An arginine on a β-strand, with tyrosine and phenylalanine neighbors on the same strand, gives this site its character: it offers a binder positive charge and aromatic surface side by side. The target is an exosome subunit from the archaeon Aciduliprofundum, possibly one domain of it; exosomes are complexes that degrade and process RNA. The binder is a nanobody, and both chains are numbered sequentially from their first residue.

Target: MIKYIYFRCFAHATEDIDKVRKAFKFITQKDNFKEREEKGYYGNKIIILETKITKKNEVVEFWRRMKDYGIVDEILPMLDEIVDEQGMLYLRFDKQQAYLEKLALTIHGDSIAMHAKLESYPMKKGKAISNFKKFVEEI
Starting nanobody: EVQLVESGGGLVQPGGSLRLSCAASGGTLRHFFIGWFRQAPGKEREFVAAIDPASGITAYADSVKGRFTISADNSKNTAYLQMNSLKPEDTAVYYCAKDAGEFAEDWGQGTLVTVSS

A model of the two together, with the target as the first chain:
């Protein structure tokens, strides 16, 4: 089972905030995400966007969508690299592709960062990965 | 959980500098945002600075902008907070945490910074 999914990104002063909001909504499927305004290194405006999915049906819907877009197939061979020893799975989505309504994973630069808490009993990386594989196969 | 350990706090005179460290284990720094927060006696914990170690993008509270610099060294799995031009108002216990927003978690134990004559 997946306990929750958490998403966050920065929106820079040089970006159109509405475009970043669209990208974030496209990835997360949430309308009511949180925004907090701060300052960047040069005093420029930075907005931090974040949301968390905790409801079981929304977690399932997210991963079904990832399966439909081929994201699950892309990450299955990489699980040892993207899952940590505490059962946390990490992904990053390209912001520009998300604005264009495309799901594209990235390892570089400015992205929408995600982590999902994988469960196992007892908590072990190998068991968490095995449970995740079973979960995505059955949905 | 990611284990975060803060260090580098101490007593410093107004106008002085300190560098705080946040060493991570049990997880890889570049996977998540790192936030620095602080709590003065009788006050709520407040945001100070955040970094995305994968991109190097940073954010700062207005009260510390221009005086504090957050950075990350992925090879040492450690984030840093360089604090310059310190003021008595900066006196607090400083915490690092996984992520930078209202959902920050995996808090360290804190390191005390005291700025006084």

The arginine is R8, on a strand that also carries Y4, Y6 and F10. Basic residues K34 and R36 lie nearby, as do acidic E38 and E50, while Y90, R92 and the loop around G109 form another part of the site. In the starting nanobody, CDR1 residues H31 and F32 rest on target Y90, and F33 covers R8, C9 and F10. In CDR2, D52 forms a salt bridge with R92 and I57 reaches F10, H12 and D110. In CDR3, D99 pairs with R8, E102 pairs with K34, and F103 lies among Y6, E50 and K52. The structures and the binding effects described here are all computed; none has been measured.

The first variant carries F32Y in CDR1 and F103S in CDR3, and it is predicted to bind worse than the reference, which is still the starting design. F32 lies against the target's Y90, and F103 fills a patch made by Y6, E50 and K52. The model does not place either replacement reliably, so the new contacts are unknown. Serine is much smaller than phenylalanine and has no ring, which may leave the patch poorly filled, but the pair was tested together and the loss cannot be assigned to one mutation.

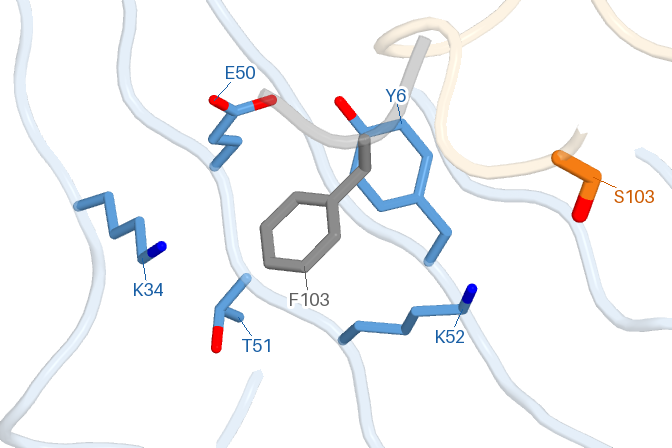
F103S in the binder, with the old side chain in gray, the new one in orange and target residues Y6, K34, E50, T51 and K52 in blue. Dashes in these pictures mark polar contacts in a single prediction; the text counts only contacts that most of the models share.

H31E, a single mutation in CDR1, is computed to be unfavorable, and the reference does not change. The histidine it replaces lies against Y90 of the target. Glutamate brings a negative charge and no aromatic ring, so it is probably a poorer partner for the tyrosine. The model gives no dependable position for E31, which leaves that explanation tentative.

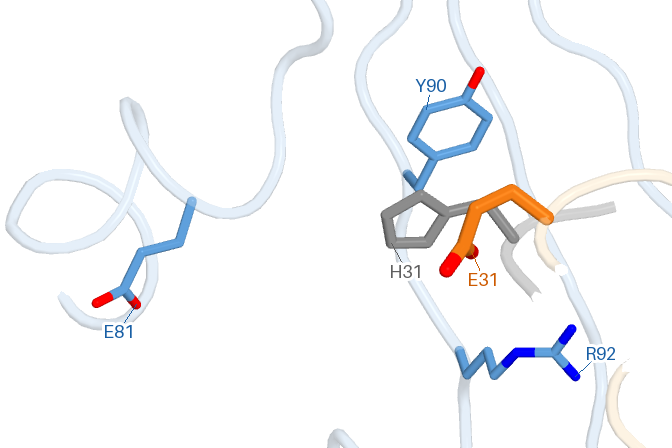
H31E in the binder, shown with target residues E81, Y90 and R92.

A variant combining A54T in CDR2 with E105Q in CDR3 is predicted to be strongly damaging, and neither mutation is kept. A54 has only slight contact with the target's R92 and G109, whereas E105 hydrogen-bonds to Y4. The E105Q change removes a negative charge while keeping a polar side chain of similar size. Neither new residue is placed with confidence, so the contacts do not explain why the predicted loss is so large, or which mutation causes it.

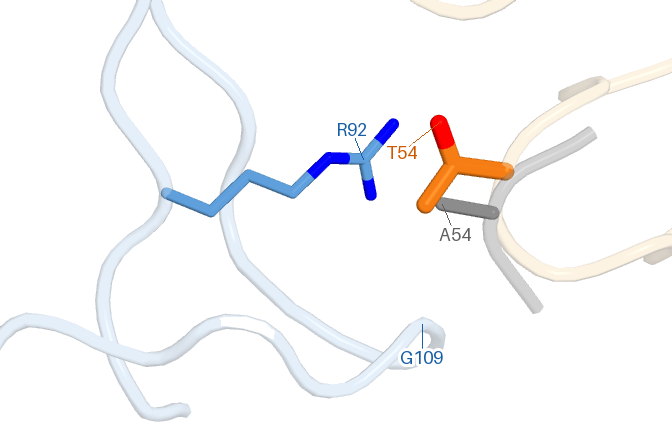
A54T in the binder, shown with target residues R92 and G109.

T58A, alone in CDR2, is computed to be favorable, and it is carried forward into the reference. T58 only grazes K39, G40, Y41 and I46 on the target. A58 makes similarly light contact, with F10 in place of Y41. Elsewhere, binder G66 gains a backbone-to-backbone hydrogen bond with Y41. The smaller, nonpolar alanine may let the two chains settle more closely here, although the side chain's own contacts hardly change.

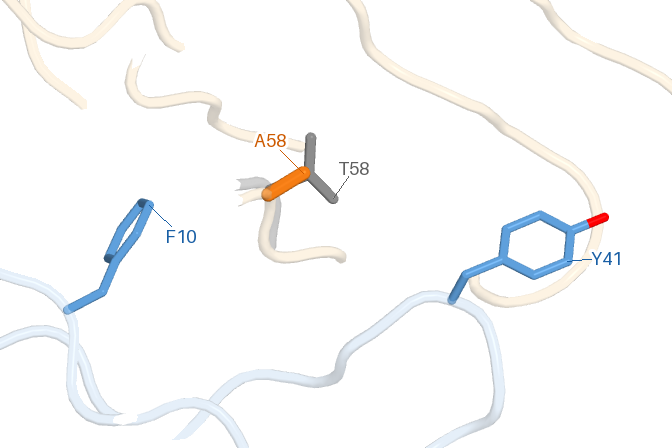
T58A in the binder, shown with target residues F10 and Y41.

With R30T and F33A introduced together in CDR1, predicted affinity increases, and both join T58A in the reference. R30 had bonded through its side chain to the backbone of I107; T30 loses that bond but keeps the one from its own backbone to R92. F33 had covered R8, C9 and F10, while A33 touches only R8. In exchange, binder D52 gains a salt bridge with R8, and F103 gains contact with K34. Removing the bulky ring may make room for the D52–R8 pairing, but the share owed to each mutation is unknown.

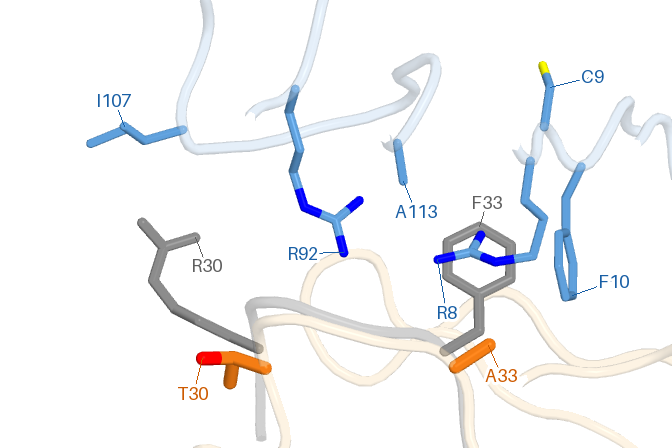
F33A and R30T in the binder, shown with target residues R8, C9, F10, R92, I107 and A113.

The variant with I57V in CDR2 and A100E in CDR3 is much less likely to bind, by the model, so the reference stands. V57 still reaches F10 and also touches H12. At position 100, the alanine's backbone bond to R36 disappears, and the glutamate instead lies against Y6 and H115, with a hydrogen bond to H115. Around it, D99 picks up a salt bridge with R36, but D52 loses its pairing with R8 and E102 loses its backbone bond to E50. The larger, charged side chain may disturb the loop, and what it gains does not appear to make up for that; still, I57V cannot be cleared of a part in the loss.

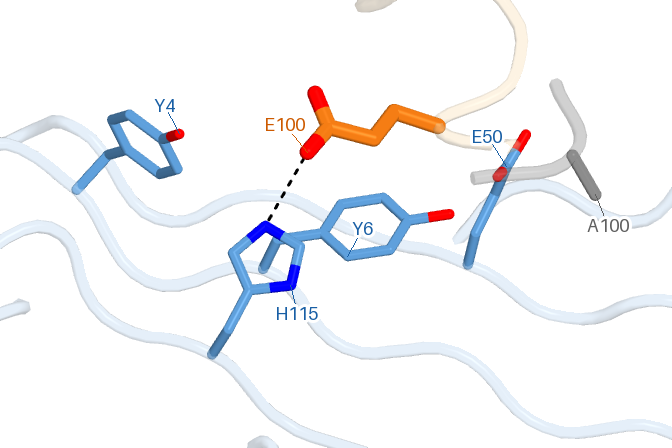
A100E in the binder, shown with target residues Y4, Y6, E50 and H115.

A33F and A58T together restore two of the starting residues, and the variant is predicted to bind far worse than the reference, which keeps both alanines. F33 regains broad contact with R8, C9 and F10 and adds A113. T58 again has only light contact with its neighbors. The cost is the salt bridge between D52 and R8, along with the G66 backbone bonds to Y41. This fits the idea that a large ring at position 33 competes with the D52–R8 pairing, though the two reversions are not separated.

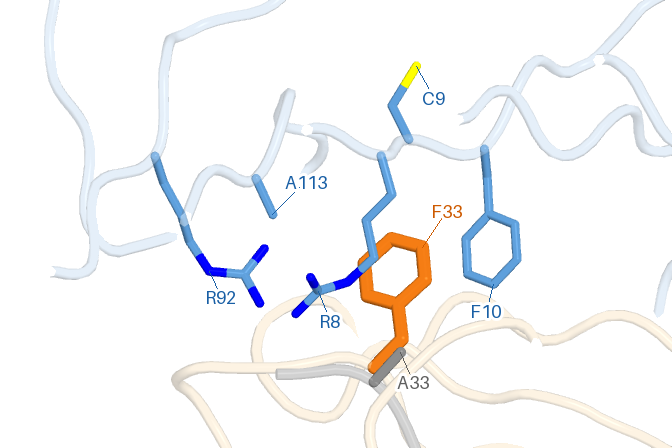
A33F in the binder, shown with target residues R8, C9, F10, R92 and A113.

E102V, a single mutation in CDR3, is predicted to bind worse and is not adopted. E102 forms a salt bridge with the target's K34 and bonds to E50 through its backbone. V102 keeps the backbone bond but, being uncharged, cannot make the salt bridge. F103 also loses contact with K34, and T30 loses its backbone bond to R92. The missing charge opposite K34 is the likeliest reason for the decline.

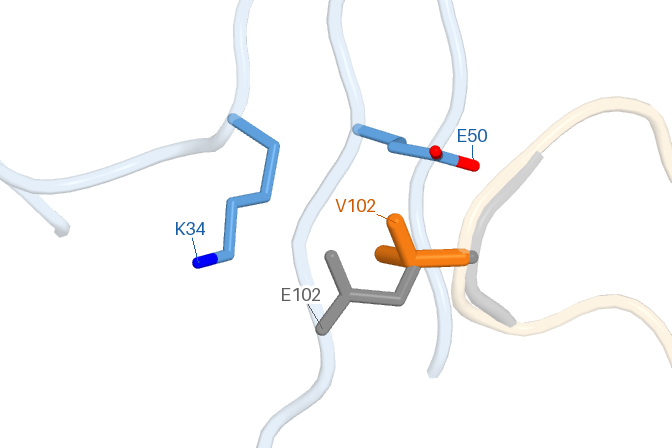
E102V in the binder, shown with target residues K34 and E50.

F103W and E105Y, both in CDR3, form a variant that is computed to be highly unfavorable, and the reference is unchanged. F103 spans Y6, K34, E50, T51 and K52, but W103 contacts only E50, to which it also hydrogen-bonds. E105 had bonded to Y4, and Y105 finds no lasting partner. Backbone bonds from E1 to Q86 and from A100 to R36 also vanish, as does the K98 bond to Y90. Tryptophan may simply be too large for the space phenylalanine fills, but E105Y could be just as responsible.

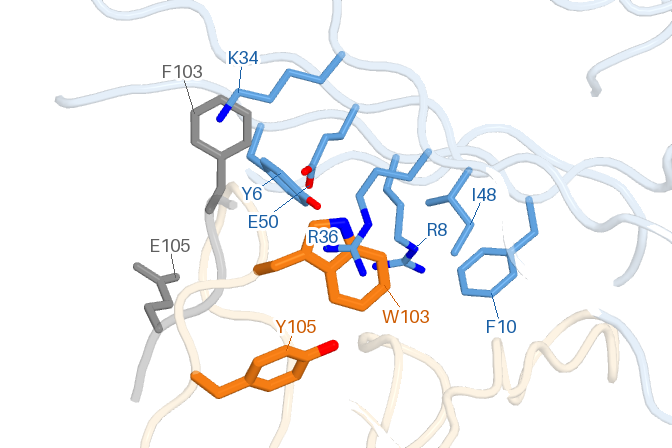
F103W and E105Y in the binder, shown with target residues Y6, R8, F10, K34, R36, I48 and E50.

Pairing A33T in CDR1 with G101E in CDR3 is predicted to be severely damaging, so A33 and G101 both stay. T33 actually gains contacts, with a hydrogen bond to R8 and a touch on F10. G101 has only slight contact with R36 and E50, and E101 settles on nothing. Meanwhile K98 loses its bond to Y90, and E102 loses its backbone bond to E50. A second negative charge close to E50 may be unwelcome, but this remains a guess because the two mutations were made together.

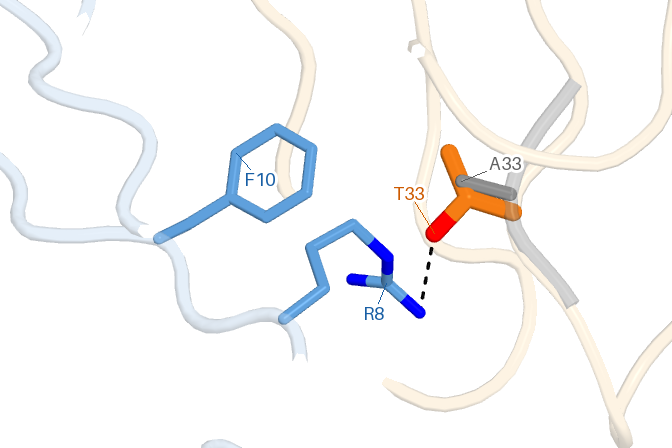
A33T in the binder, shown with target residues R8 and F10.

For the variant with F32L in CDR1 and A100I in CDR3, predicted affinity decreases sharply, and neither change enters the reference. L32 has only light contact with R8 and Y90, where the phenylalanine had lain against Y90. I100 keeps the backbone bond to R36 and gains contact with F10. However, the K98 bond to Y90 and the E105 bond to Y4 are both lost. Giving up the aromatic ring beside Y90 may contribute, but the contacts do not show which mutation matters more.

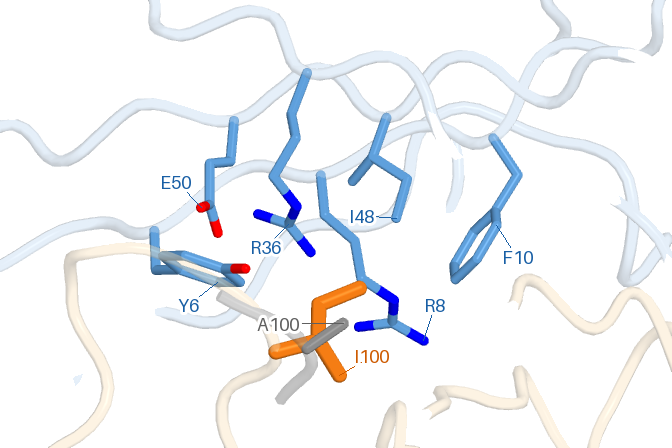
A100I in the binder, shown with target residues Y6, R8, F10, R36, I48 and E50.

A54L in CDR2 and A100P in CDR3 make a variant that is more likely to bind, by the model, and both enter the reference. A54 had only brushed R92, while L54 lies against R92 and G109. P100 keeps the backbone bond to R36 and adds contact with F10, I48 and E50. The backbone bond from E102 to E50 is lost, evidently without cancelling the predicted gain. Extra nonpolar surface at both positions is a reasonable explanation, with the credit shared between them.

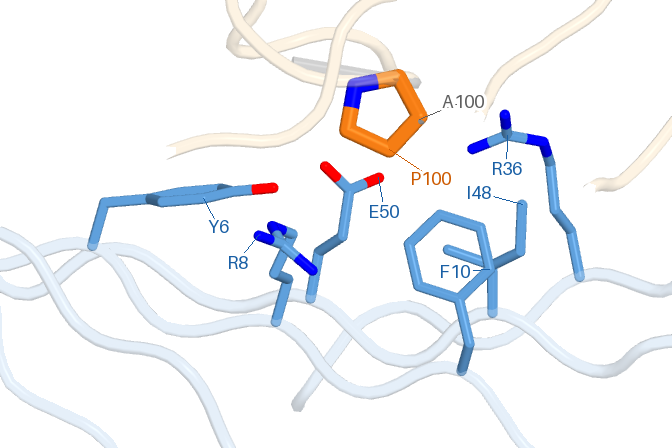
A100P in the binder, shown with target residues Y6, R8, F10, R36, I48 and E50.

Next come F32N in CDR1 and L54F in CDR2, a combination predicted to bind far worse than the reference, which retains F32 and L54. N32 makes light contact with R8, Y90 and H115, but it is polar and lacks a ring. F54 reaches further than leucine, touching R92, I107, H108 and G109. Even so, S55 comes away from G109, K98 loses its bond to Y90, and P100 loses contact with E50. The larger ring at 54 may push its surroundings out of place, although F32N could account for some or all of the loss.

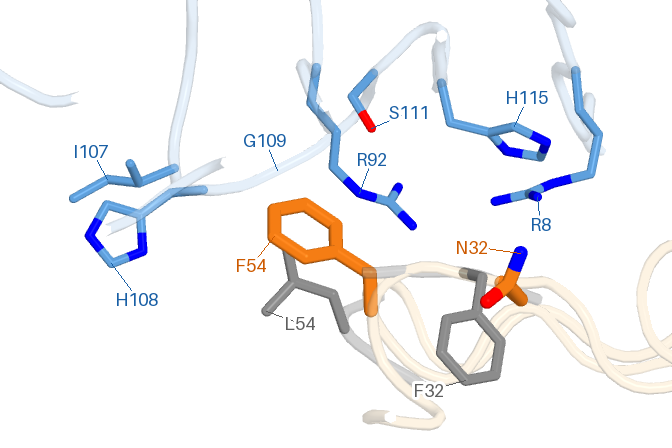
L54F and F32N in the binder, shown with target residues R8, R92, I107, H108, G109, S111 and H115.

D99G, a single mutation in CDR3, is predicted to be advantageous and becomes part of the reference. On contacts alone this is surprising: D99 touches Y6 and forms a salt bridge with R8, while G99 has no steady contact with the target. The one gain is that P100 now reaches R8. Because D52 also pairs with R8, the second acidic partner may be dispensable, but the contacts do not fully explain the improvement.

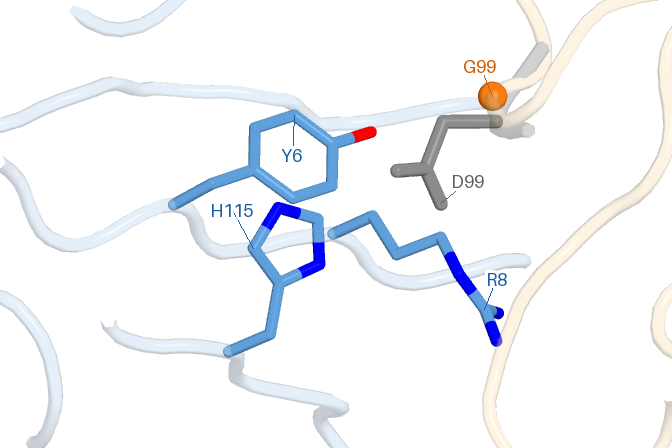
D99G in the binder, shown with target residues Y6, R8 and H115.

P100D and G101V, neighbors in CDR3, give a variant that is predicted to be extremely damaging, and the reference keeps P100 and G101. P100 lies against R8, F10, I48 and E50 and has a backbone bond to R36. D100 exchanges all of this for salt bridges with K34 and R36, and it also sits near E50, which has the same charge. V101 makes no steady contact, and K98 and E105 lose their bonds to Y90 and Y4. The new salt bridges evidently do not compensate in the model, perhaps because of the repulsion from E50, though G101V may share the blame.

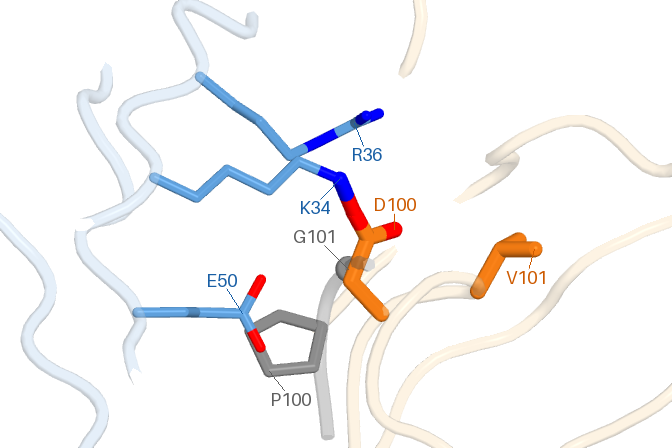
P100D and G101V in the binder, shown with target residues K34, R36 and E50.

The best design overall is therefore the reference carrying R30T, F33A, A54L, T58A, D99G and A100P. It is predicted to bind far better than the starting nanobody.

Final nanobody: EVQLVESGGGLVQPGGSLRLSCAASGGTLTHFAIGWFRQAPGKEREFVAAIDPLSGIAAYADSVKGRFTISADNSKNTAYLQMNSLKPEDTAVYYCAKGPGEFAEDWGQGTLVTVSS

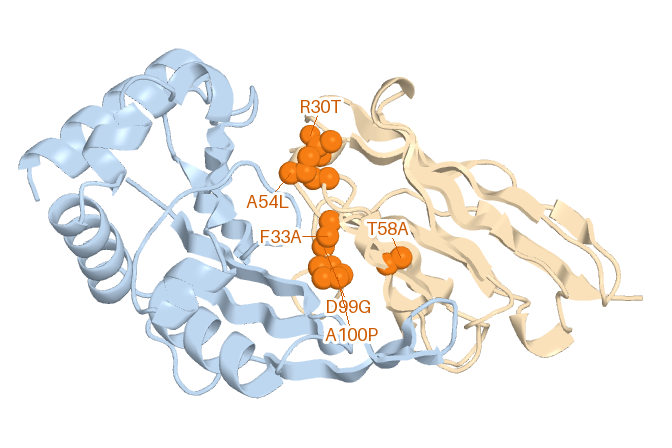
The whole final complex, with the target in pale blue, the binder in pale orange and the side chains that differ from the start as orange spheres.

What the predictions favor is a binder that meets this site's basic residues with a few well-placed acids and covers its aromatic and nonpolar surface with side chains of the right size. D52 pairs with R8 and R92, and E102 with K34; removing the charge at 102 is unfavorable on its own. More acid is not better: D99 is dispensable once D52 reaches R8, and the variants that add an acid at 100 or 101 all fare far worse, each alongside another mutation.

Beside Y90, the model favors keeping H31, where glutamate alone is unfavorable, and probably the aromatic F32, since every variant that changes it does worse in company with a second mutation. Position 33 appears to suit a small alanine, and 58 favors alanine over threonine. Position 54 seems to want a mid-sized nonpolar side chain such as leucine, and 100 a compact nonpolar one such as proline, though those two arrived together. F103 looks well matched to its patch between Y6 and K52, with serine and tryptophan both appearing in poorer variants. E105, which bonds to Y4, and the small G101 are also best left alone, with the same doubt about paired mutations. Above all, a new contact is not a gain in itself: several variants add one and are still predicted to bind far worse, often as established contacts elsewhere are lost.